Biochemist: Our target is a glutaredoxin family protein from Gammaproteobacteria: MYPKFYVYSKRGCHLCEELIEQLIEFLNSRAKIEIIDIESSKDLLNKYHADIPVVTFNDKEIFKHFFNKDITEQVLESFNQ

The starting nanobody, numbered sequentially along its chain, is: QVQLVESGGGLVQPGGSLRLSCAASGFTDTIFAMGWFRQDPGKEREFVAALSWFFGRTAYADSVKGRFTISRDNAKNTLYLQMNNPKPEDTAVYYCARSDSLTRLARPELYDYWGQGTQVTVSS

Predicted starting complex, target first:
Amino acid sequence: MYPKFYVYSKRGCHLCEELIEQLIEFLNSRAKIEIIDIESSKDLLNKYHADIPVVTFNDKEIFKHFFNKDITEQVLESFNQ
Amino acid sequence: QVQLVESGGGLVQPGGSLRLSCAASGFTDTIFAMGWFRQDPGKEREFVAALSWFFGRTAYADSVKGRFTISRDNAKNTLYLQMNNPKPEDTAVYYCARSDSLTRLARPELYDYWGQGTQVTVSS
């Protein structure tokens, strides 16, 4: 079973794209990443509008705005145990 | 079953225009890039243009900048290449390709899925 990270984003968000690029490179196929488009619902937009990019795992925010290598590694290690 | 299907190739006069389409099906991932490459027989595939699907960031080969425009229609899951003011050296088989990466989009080895190609011939 693959671990899965969600990244809350919107079109035109350059910070979001940069974070996702770093996350893809770090994960090196060890996990799946899925974009959640916050413009797809009013609830998501209201909740995340000012905070994107936000990265979640198992429905918990693990970091936001900038890629966090240490937290990502910790999540992967905990999942594999 | 994943599939990329190009269409819209054919004969075009220099200075005219042609629009290529690439319909994608069977893909489920939300993070990907798509691009256009071209190839003459016996040569390596040459980068033409690419975009990151969700974010819309584009890249173009220097030889086509200002003449070709890459775009997409998210609802139809279709990639386009608008070829304006084509030149005889643009004659090639054009391939649609898809990568699960968002970086180094001009490198054909980073593309995992390829269409069968569509011929574009620019007459004199």
């Amino acid at each position: 079973m693959y671990p899965k990270f969600y990244v809350y984003s919107k079109r035109g968000c350059h910070l979001c794209e940069e974070l996702i690029e770093q996350l893809i490179e770090f994960l090196n196929s060890r996990a799946k990443i899925e974009i959640i488009d916050i413009e797809s619902s009013k609830d998501l937009l209201n909740k995340y509008h000012a905070d994107i990019p936000v990265v979640t795992f198992n429905d918990k925010e693990i970091f936001k705005h900038f890629f966090n290598k240490d937290i990502t590694e910790q999540v992967l290690e905990s999942f594999n145990q | 079953q994943v599939q990329l299907v190009e269409s819209g190739g054919g004969l075009v006069q220099p200075g005219g225009s042609l629009r290529l389409s690439c319909a994608a099906s069977g893909f489920t991932d939300t993070i990907f890039a798509m691009g256009w490459f071209r190839q003459d027989p016996g040569k390596e595939r040459e980068f033409v243009a690419a975009l990151s699907w969700f974010f819309g960031r584009t890249a173009y080969a220097d030889s086509v900048k200002g003449r070709f425009t890459i775009s997409r229609d998210n609802a139809k899951n279709t990639l386009y290449l608008q070829m304006n003011n084509p030149k005889p050296e643009d004659t090639a088989v054009y391939y649609c390709a898809r990568s699960d990466s968002l970086t180094r989009l001009a490198r054909p080895e980073l593309y995992d899925y390829w269409g069968q190609g569509t011929q574009v011939t620019v007459s004199s």

Where do they meet?

Structural biologist: Across the target's Glu17–Ile20–Glu21 helix, the Ile33–Ile35–Asp37 strand and the Ser9–Lys10–Arg11 stretch. All three nanobody CDR loops take part. The structures and binding effects all come from computation, with nothing measured.

Biochemist: Would Phe54Tyr + Ser101Val be worth keeping?

Structural biologist: No, predicted binding declines. In CDR2, Phe54 lies against target Ser9, Lys10, Arg11, Ile35 and Asp37, while CDR3's Ser101 has no regular partner. The variant cannot be placed reliably, and either replacement could be responsible.

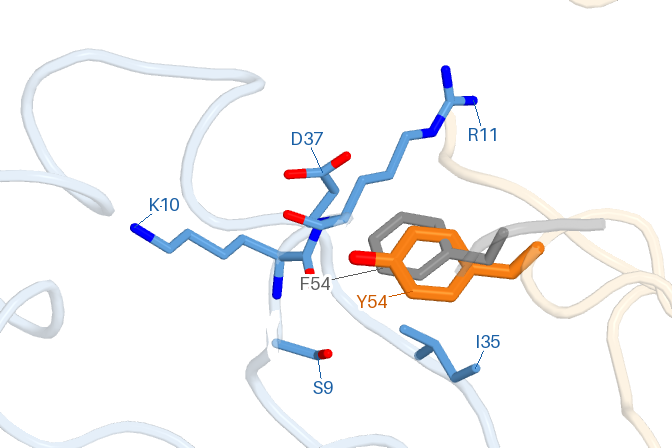
Phe54Tyr by target Ser9, Lys10, Arg11, Ile35 and Asp37, with the old side chain gray, the new one orange and target residues blue. These views use one predicted model apiece and draw its polar contacts as dashes; the text goes by what most predictions agree on, which may be fewer bonds.

Biochemist: Which way does affinity move with Phe54Tyr alone?

Structural biologist: Hardly anywhere, in the prediction. Tyrosine retains most of the packing and hydrogen-bonds to target Asp37 and, through its backbone, Arg11, but binder Thr30 loses its bond to target Ile35. This suggests Ser101Val contributed to the previous decline. The template stands.

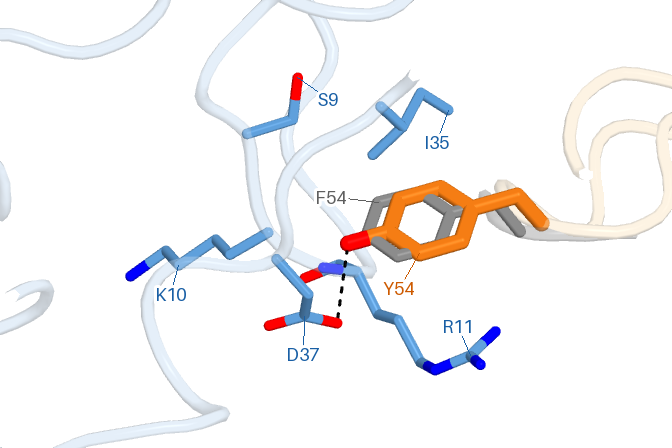
Phe54Tyr beside target Lys10, Arg11, Ile35 and Asp37.

Biochemist: Is the effect of Phe54Glu + Thr103Lys positive, negative or null?

Structural biologist: Negative, as modelled, with no dependable arrangement. CDR3's Thr103 rested on target Glu21, which might welcome lysine, but glutamate at 54 would replace a ring with a negative charge near target Asp37.

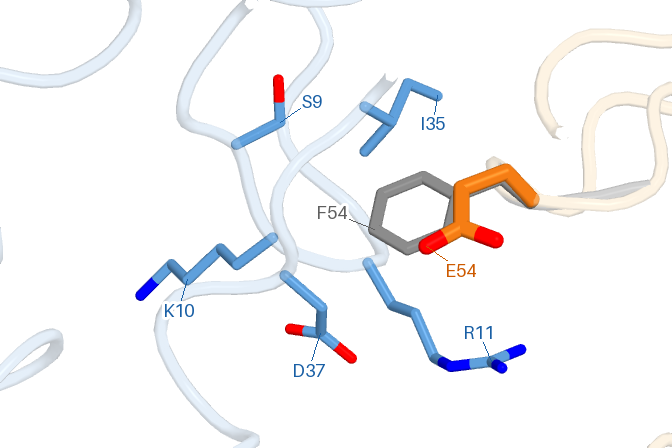
Phe54Glu laid onto the template's pose, near target Arg11, Ile35 and Asp37.

Biochemist: Any binding penalty from Ser52Ile + Arg57Trp?

Structural biologist: Yes, a predicted penalty, and the placement becomes uncertain. In CDR2, Ser52 only grazed target Glu17, whereas Arg57 formed salt bridges with Glu17 and Glu21. Tryptophan cannot supply those, though the bulkier isoleucine may also matter.

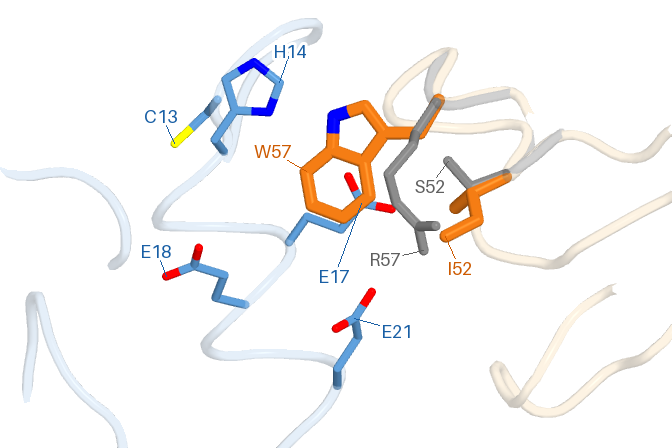
Ser52Ile + Arg57Trp laid onto the template's pose, near target His14, Glu17 and Glu21.

Biochemist: Is Phe54Leu + Phe55His likely to hurt the interaction?

Structural biologist: Yes, it is expected to, and no convincing complex emerges. Phe55 covered target Cys16, Glu17, Ile20 and Ile35, a largely nonpolar patch. Histidine is smaller and more polar, but the neighbouring ring disappears too, so the causes are entangled.

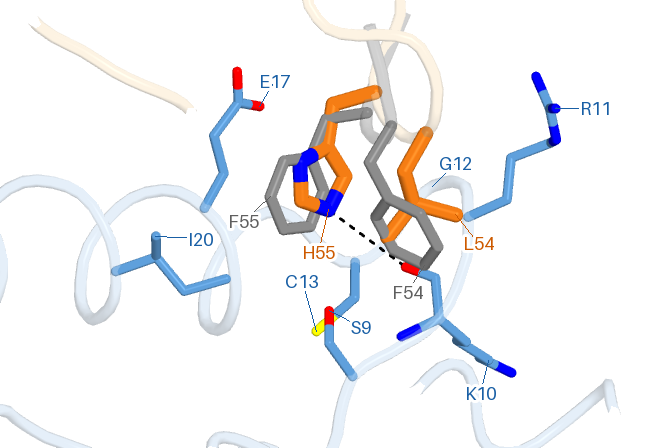
Phe54Leu + Phe55His near target Lys10, Arg11, Glu17 and Ile20.

Biochemist: Tell me what Phe54Ile does to affinity.

Structural biologist: It lowers predicted affinity and leaves the docking unresolved. Isoleucine is hydrophobic too, so shape probably matters: a branched chain may not span target Ser9 to Asp37 as a flat ring does.

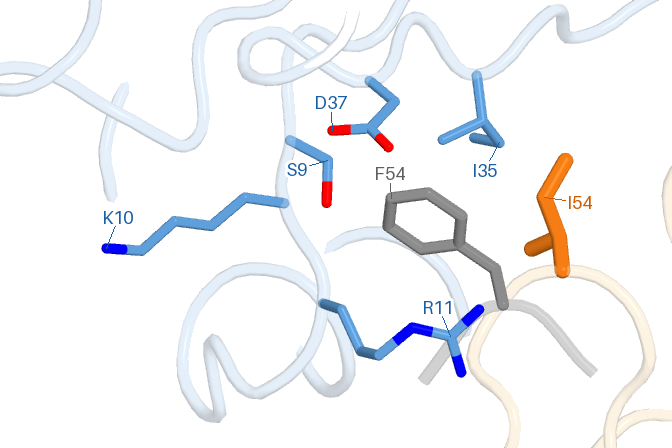
Phe54Ile among target Ser9, Arg11, Ile35 and Asp37.

Biochemist: Would Thr30Asp + Phe54Glu be worth adopting?

Structural biologist: No, modelled binding falls, without a trustworthy structure. CDR1's Thr30 hydrogen-bonded to the backbone of target Ile35. Besides removing the ring at 54, this pair brings acids toward target Glu34 and Asp37, possibly causing repulsion.

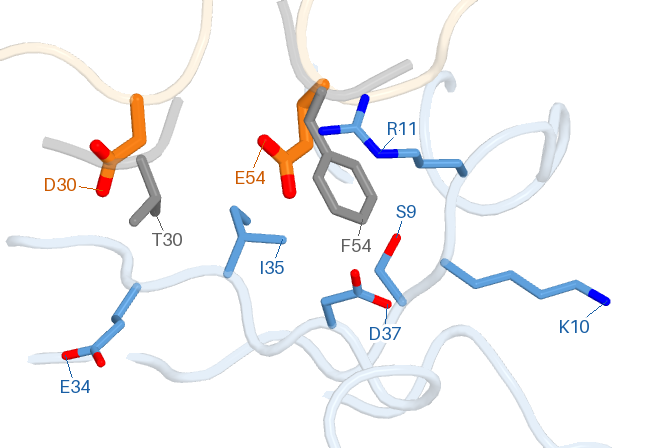
Thr30Asp + Phe54Glu near target Glu34, Ile35 and Asp37.

Biochemist: Where does Phe55Tyr send affinity?

Structural biologist: Downward, by prediction, with no clear placement. The added hydroxyl may be awkward to accommodate around target Cys16, Ile20 and Ile35 in this template.

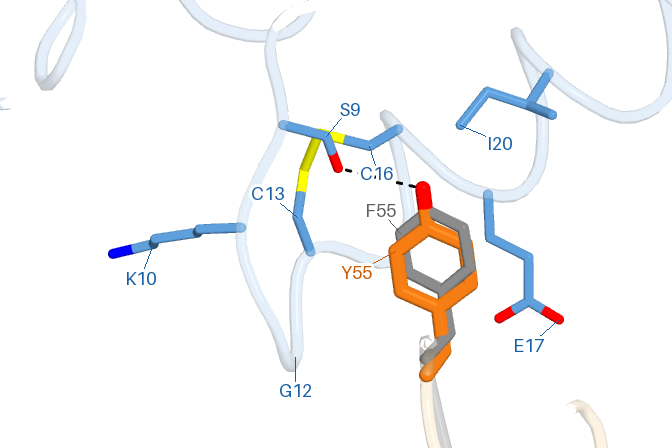
Phe55Tyr near target Cys16, Glu17 and Ile20.

Biochemist: Is Asp100Lys positive, negative or null?

Structural biologist: Strongly positive in the model, so it becomes the template. CDR3's Asp100 had no stable contact, and lysine merely brushes target Ile24. Binder Leu102 and Thr103 gain hydrogen bonds to target Glu21, and Phe55 gains a backbone bond to target Gly12. Binder Arg57 loses its Glu21 bridge, and Thr30 its Ile35 bond. I infer that reversing the charge helps CDR3 settle against the acidic helix.

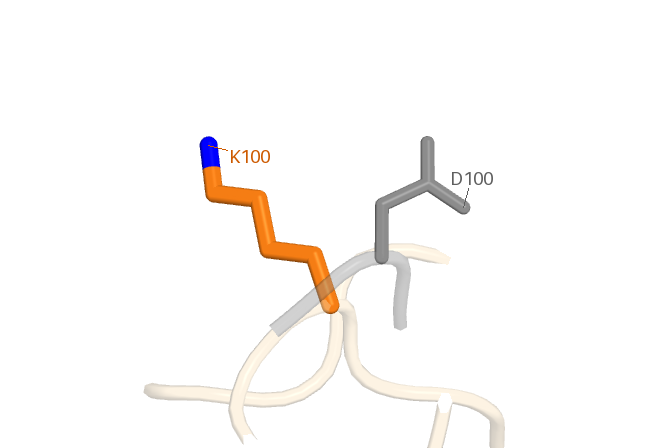
Asp100Lys, with no target residue close enough to be drawn.

Biochemist: Does Asp29Ser + Leu102Ile carry a penalty?

Structural biologist: None; the prediction shows a gain, and both enter the template. Like leucine, Ile102 touches target Glu17 and bonds through its backbone to Glu21, but it also reaches Ile20. CDR1's Asp29 had no consistent partner, while serine skims target Ile33. Binder Phe55 gains target Lys10 but loses the Gly12 bond, and Thr103 gains Glu17. Better packing or one less acid could explain it.

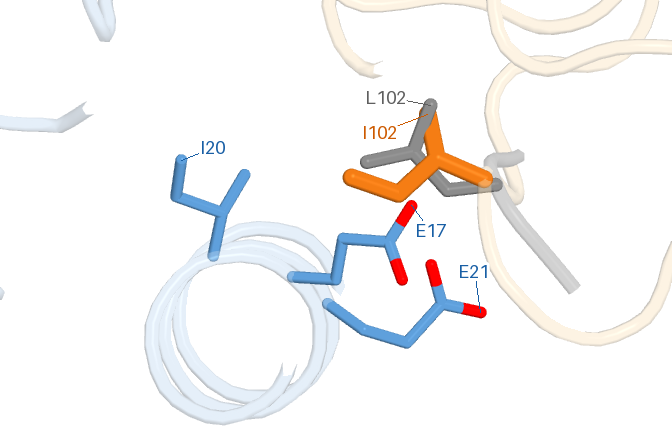
Leu102Ile against target Glu17, Ile20 and Glu21.

Biochemist: Is Phe55Tyr likely to hurt on this template?

Structural biologist: No, predicted binding stays about level, so we retain phenylalanine. Tyrosine still covers target Cys16, Glu17, Ile20 and Ile35, trading packing on Ser9 and Lys10 for a hydrogen bond to Ser9. Its earlier cost evidently depends on context; perhaps the revised CDR3 steadies the complex.

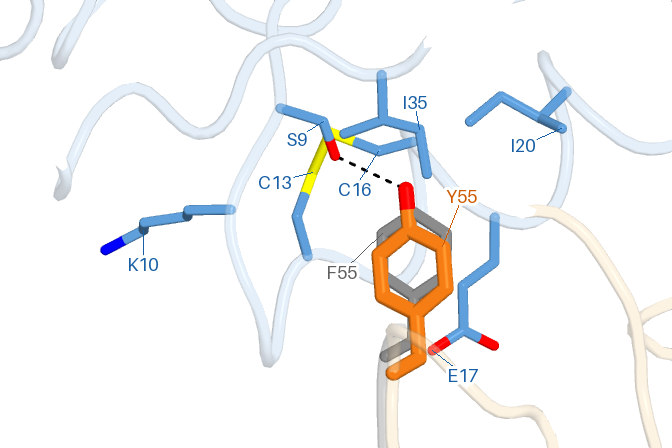
Phe55Tyr beside target Ser9, Cys16, Glu17, Ile20 and Ile35.

Biochemist: Tell me how Phe54Arg + Lys100Met affects affinity.

Structural biologist: It sharply lowers computed affinity, leaving no credible arrangement. Phe54 packed against target Lys10, Ile35 and Asp37, and Lys100 lightly touched target Glu21 and Ile24. Arginine might be repelled by Lys10 and Arg11, while methionine removes a charge that suited the helix.

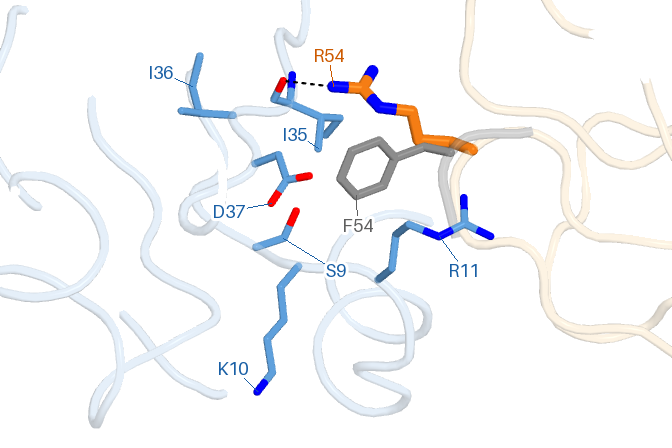
Phe54Arg near target Lys10, Arg11, Ile35 and Asp37.

Biochemist: Would Thr30Ser + Phe32Leu be worth keeping?

Structural biologist: Yes, predicted binding improves greatly, giving a new template. Neither CDR1 residue had a persistent contact here. Now Ser30 pairs backbone to backbone with target Ile33 and hydrogen-bonds to Glu34 and Ile35's backbone, while Leu32 rests on target Ile24. Binder Thr28 bonds to target Lys4 and Lys32, and binder Ser29 packs against that Lys32, although binder Ile31 loses its packing. The smaller side chains may together let the loop lie along the strand.

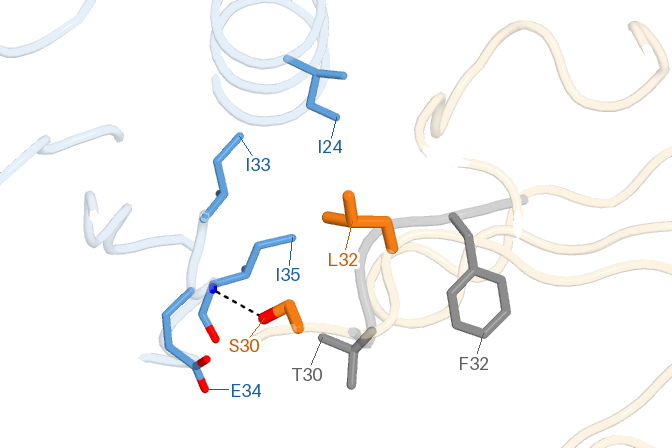
Thr30Ser + Phe32Leu beside target Ile24, Ile33, Glu34 and Ile35.

Biochemist: Which direction does Phe54Tyr take affinity now?

Structural biologist: Essentially neither, as computed, so the template is unchanged. Tyrosine preserves the packing and adds hydrogen bonds to target Asp37 and the backbone of Ser9, Lys10 and Arg11. These may only repay the cost of removing water from the hydroxyl.

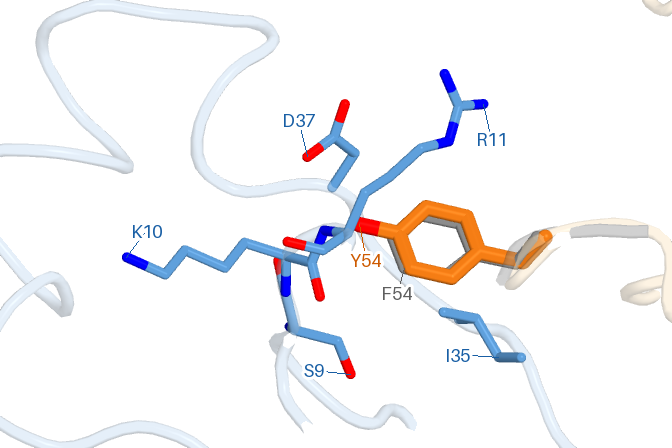
Phe54Tyr among target Ser9, Lys10, Arg11, Ile35 and Asp37.

Biochemist: Positive, negative or null for Phe54Leu + Phe55Tyr?

Structural biologist: Strongly negative in the prediction, with the docking unsettled. Losing the ring against target Arg11 and Ile35 is my main suspect, but tyrosine at 55, beside target Cys16 and Ile20, has had mixed results.

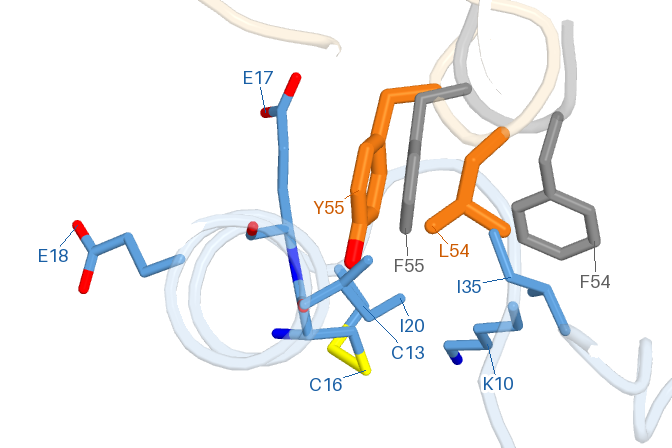
Phe54Leu + Phe55Tyr laid onto the template's pose, near target Lys10, Cys16, Ile20 and Ile35.

Biochemist: Any penalty from Phe54His + Phe55Leu?

Structural biologist: Yes, a large predicted one, and no reliable placement. Both side chains shrink, probably covering less of the target's Ser9–Arg11 stretch and Cys16–Ile20 patch. Their separate effects are unknown.

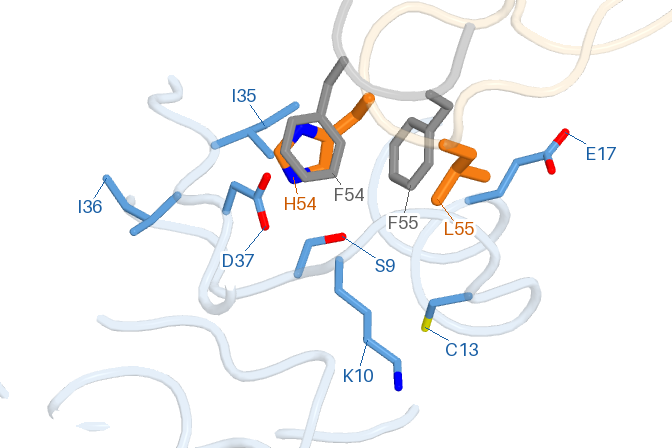
Phe54His + Phe55Leu near target Ser9, Lys10, Glu17 and Ile35.

Biochemist: Is Phe54Met + Ile102Tyr likely to hurt?

Structural biologist: Yes, considerably, according to the model, which finds no secure fit. Ile102 nestled against target Glu17, Ile20, Glu21 and Ile24, where tyrosine may be too bulky. Flexible methionine may also substitute poorly for the ring over target Ile35.

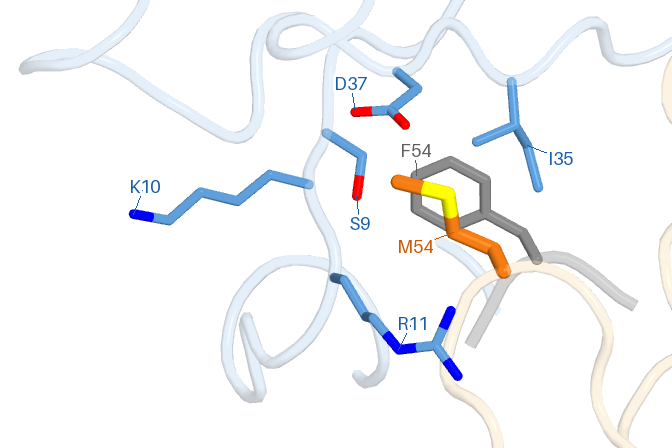
Phe54Met near target Ser9, Arg11, Ile35 and Asp37.

Biochemist: Which design comes out best overall?

Structural biologist: The one carrying Asp29Ser + Thr30Ser + Phe32Leu + Asp100Lys + Leu102Ile, predicted to bind far better than the start, with a confidently modelled interface: QVQLVESGGGLVQPGGSLRLSCAASGFTSSILAMGWFRQDPGKEREFVAALSWFFGRTAYADSVKGRFTISRDNAKNTLYLQMNNPKPEDTAVYYCARSKSITRLARPELYDYWGQGTQVTVSS

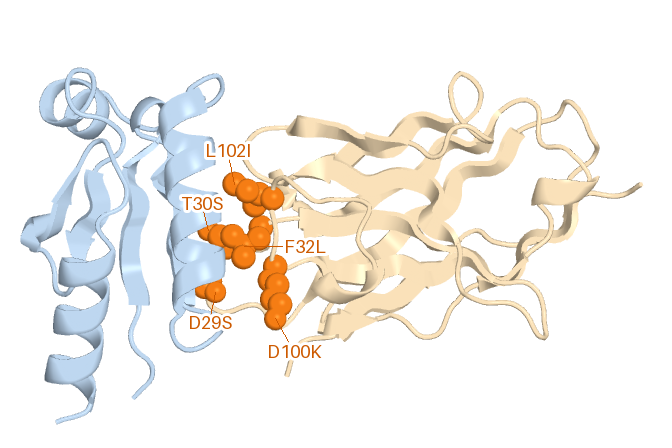
The whole final complex, with the target pale blue, the binder pale orange and side chains that differ from the start as orange spheres.

Biochemist: What does this target want from a binder?

Structural biologist: The predictions favor six-membered aromatic rings at binder positions 54 and 55, covering the target's Ser9–Arg11 stretch, Ile35 and the Cys16–Ile20 patch. Phenylalanine suffices; tyrosine is neutral at 54 and template-dependent at 55.

For the acidic helix, they favor lysine over aspartate at binder 100, with Arg57 bridging to target Glu17, and Ser101, Thr103 and Arg104 engaging target Glu21. Medium-sized aliphatic side chains at binder 32 and 102 cover target Ile24, while small polar residues at binder 28 to 30 follow the target's strand.

They disfavor giving up the ring at 54. Variants that removed Arg57, enlarged 102 or put an acid at 30 also fared worse, although each carried a second replacement, so those warnings are less certain.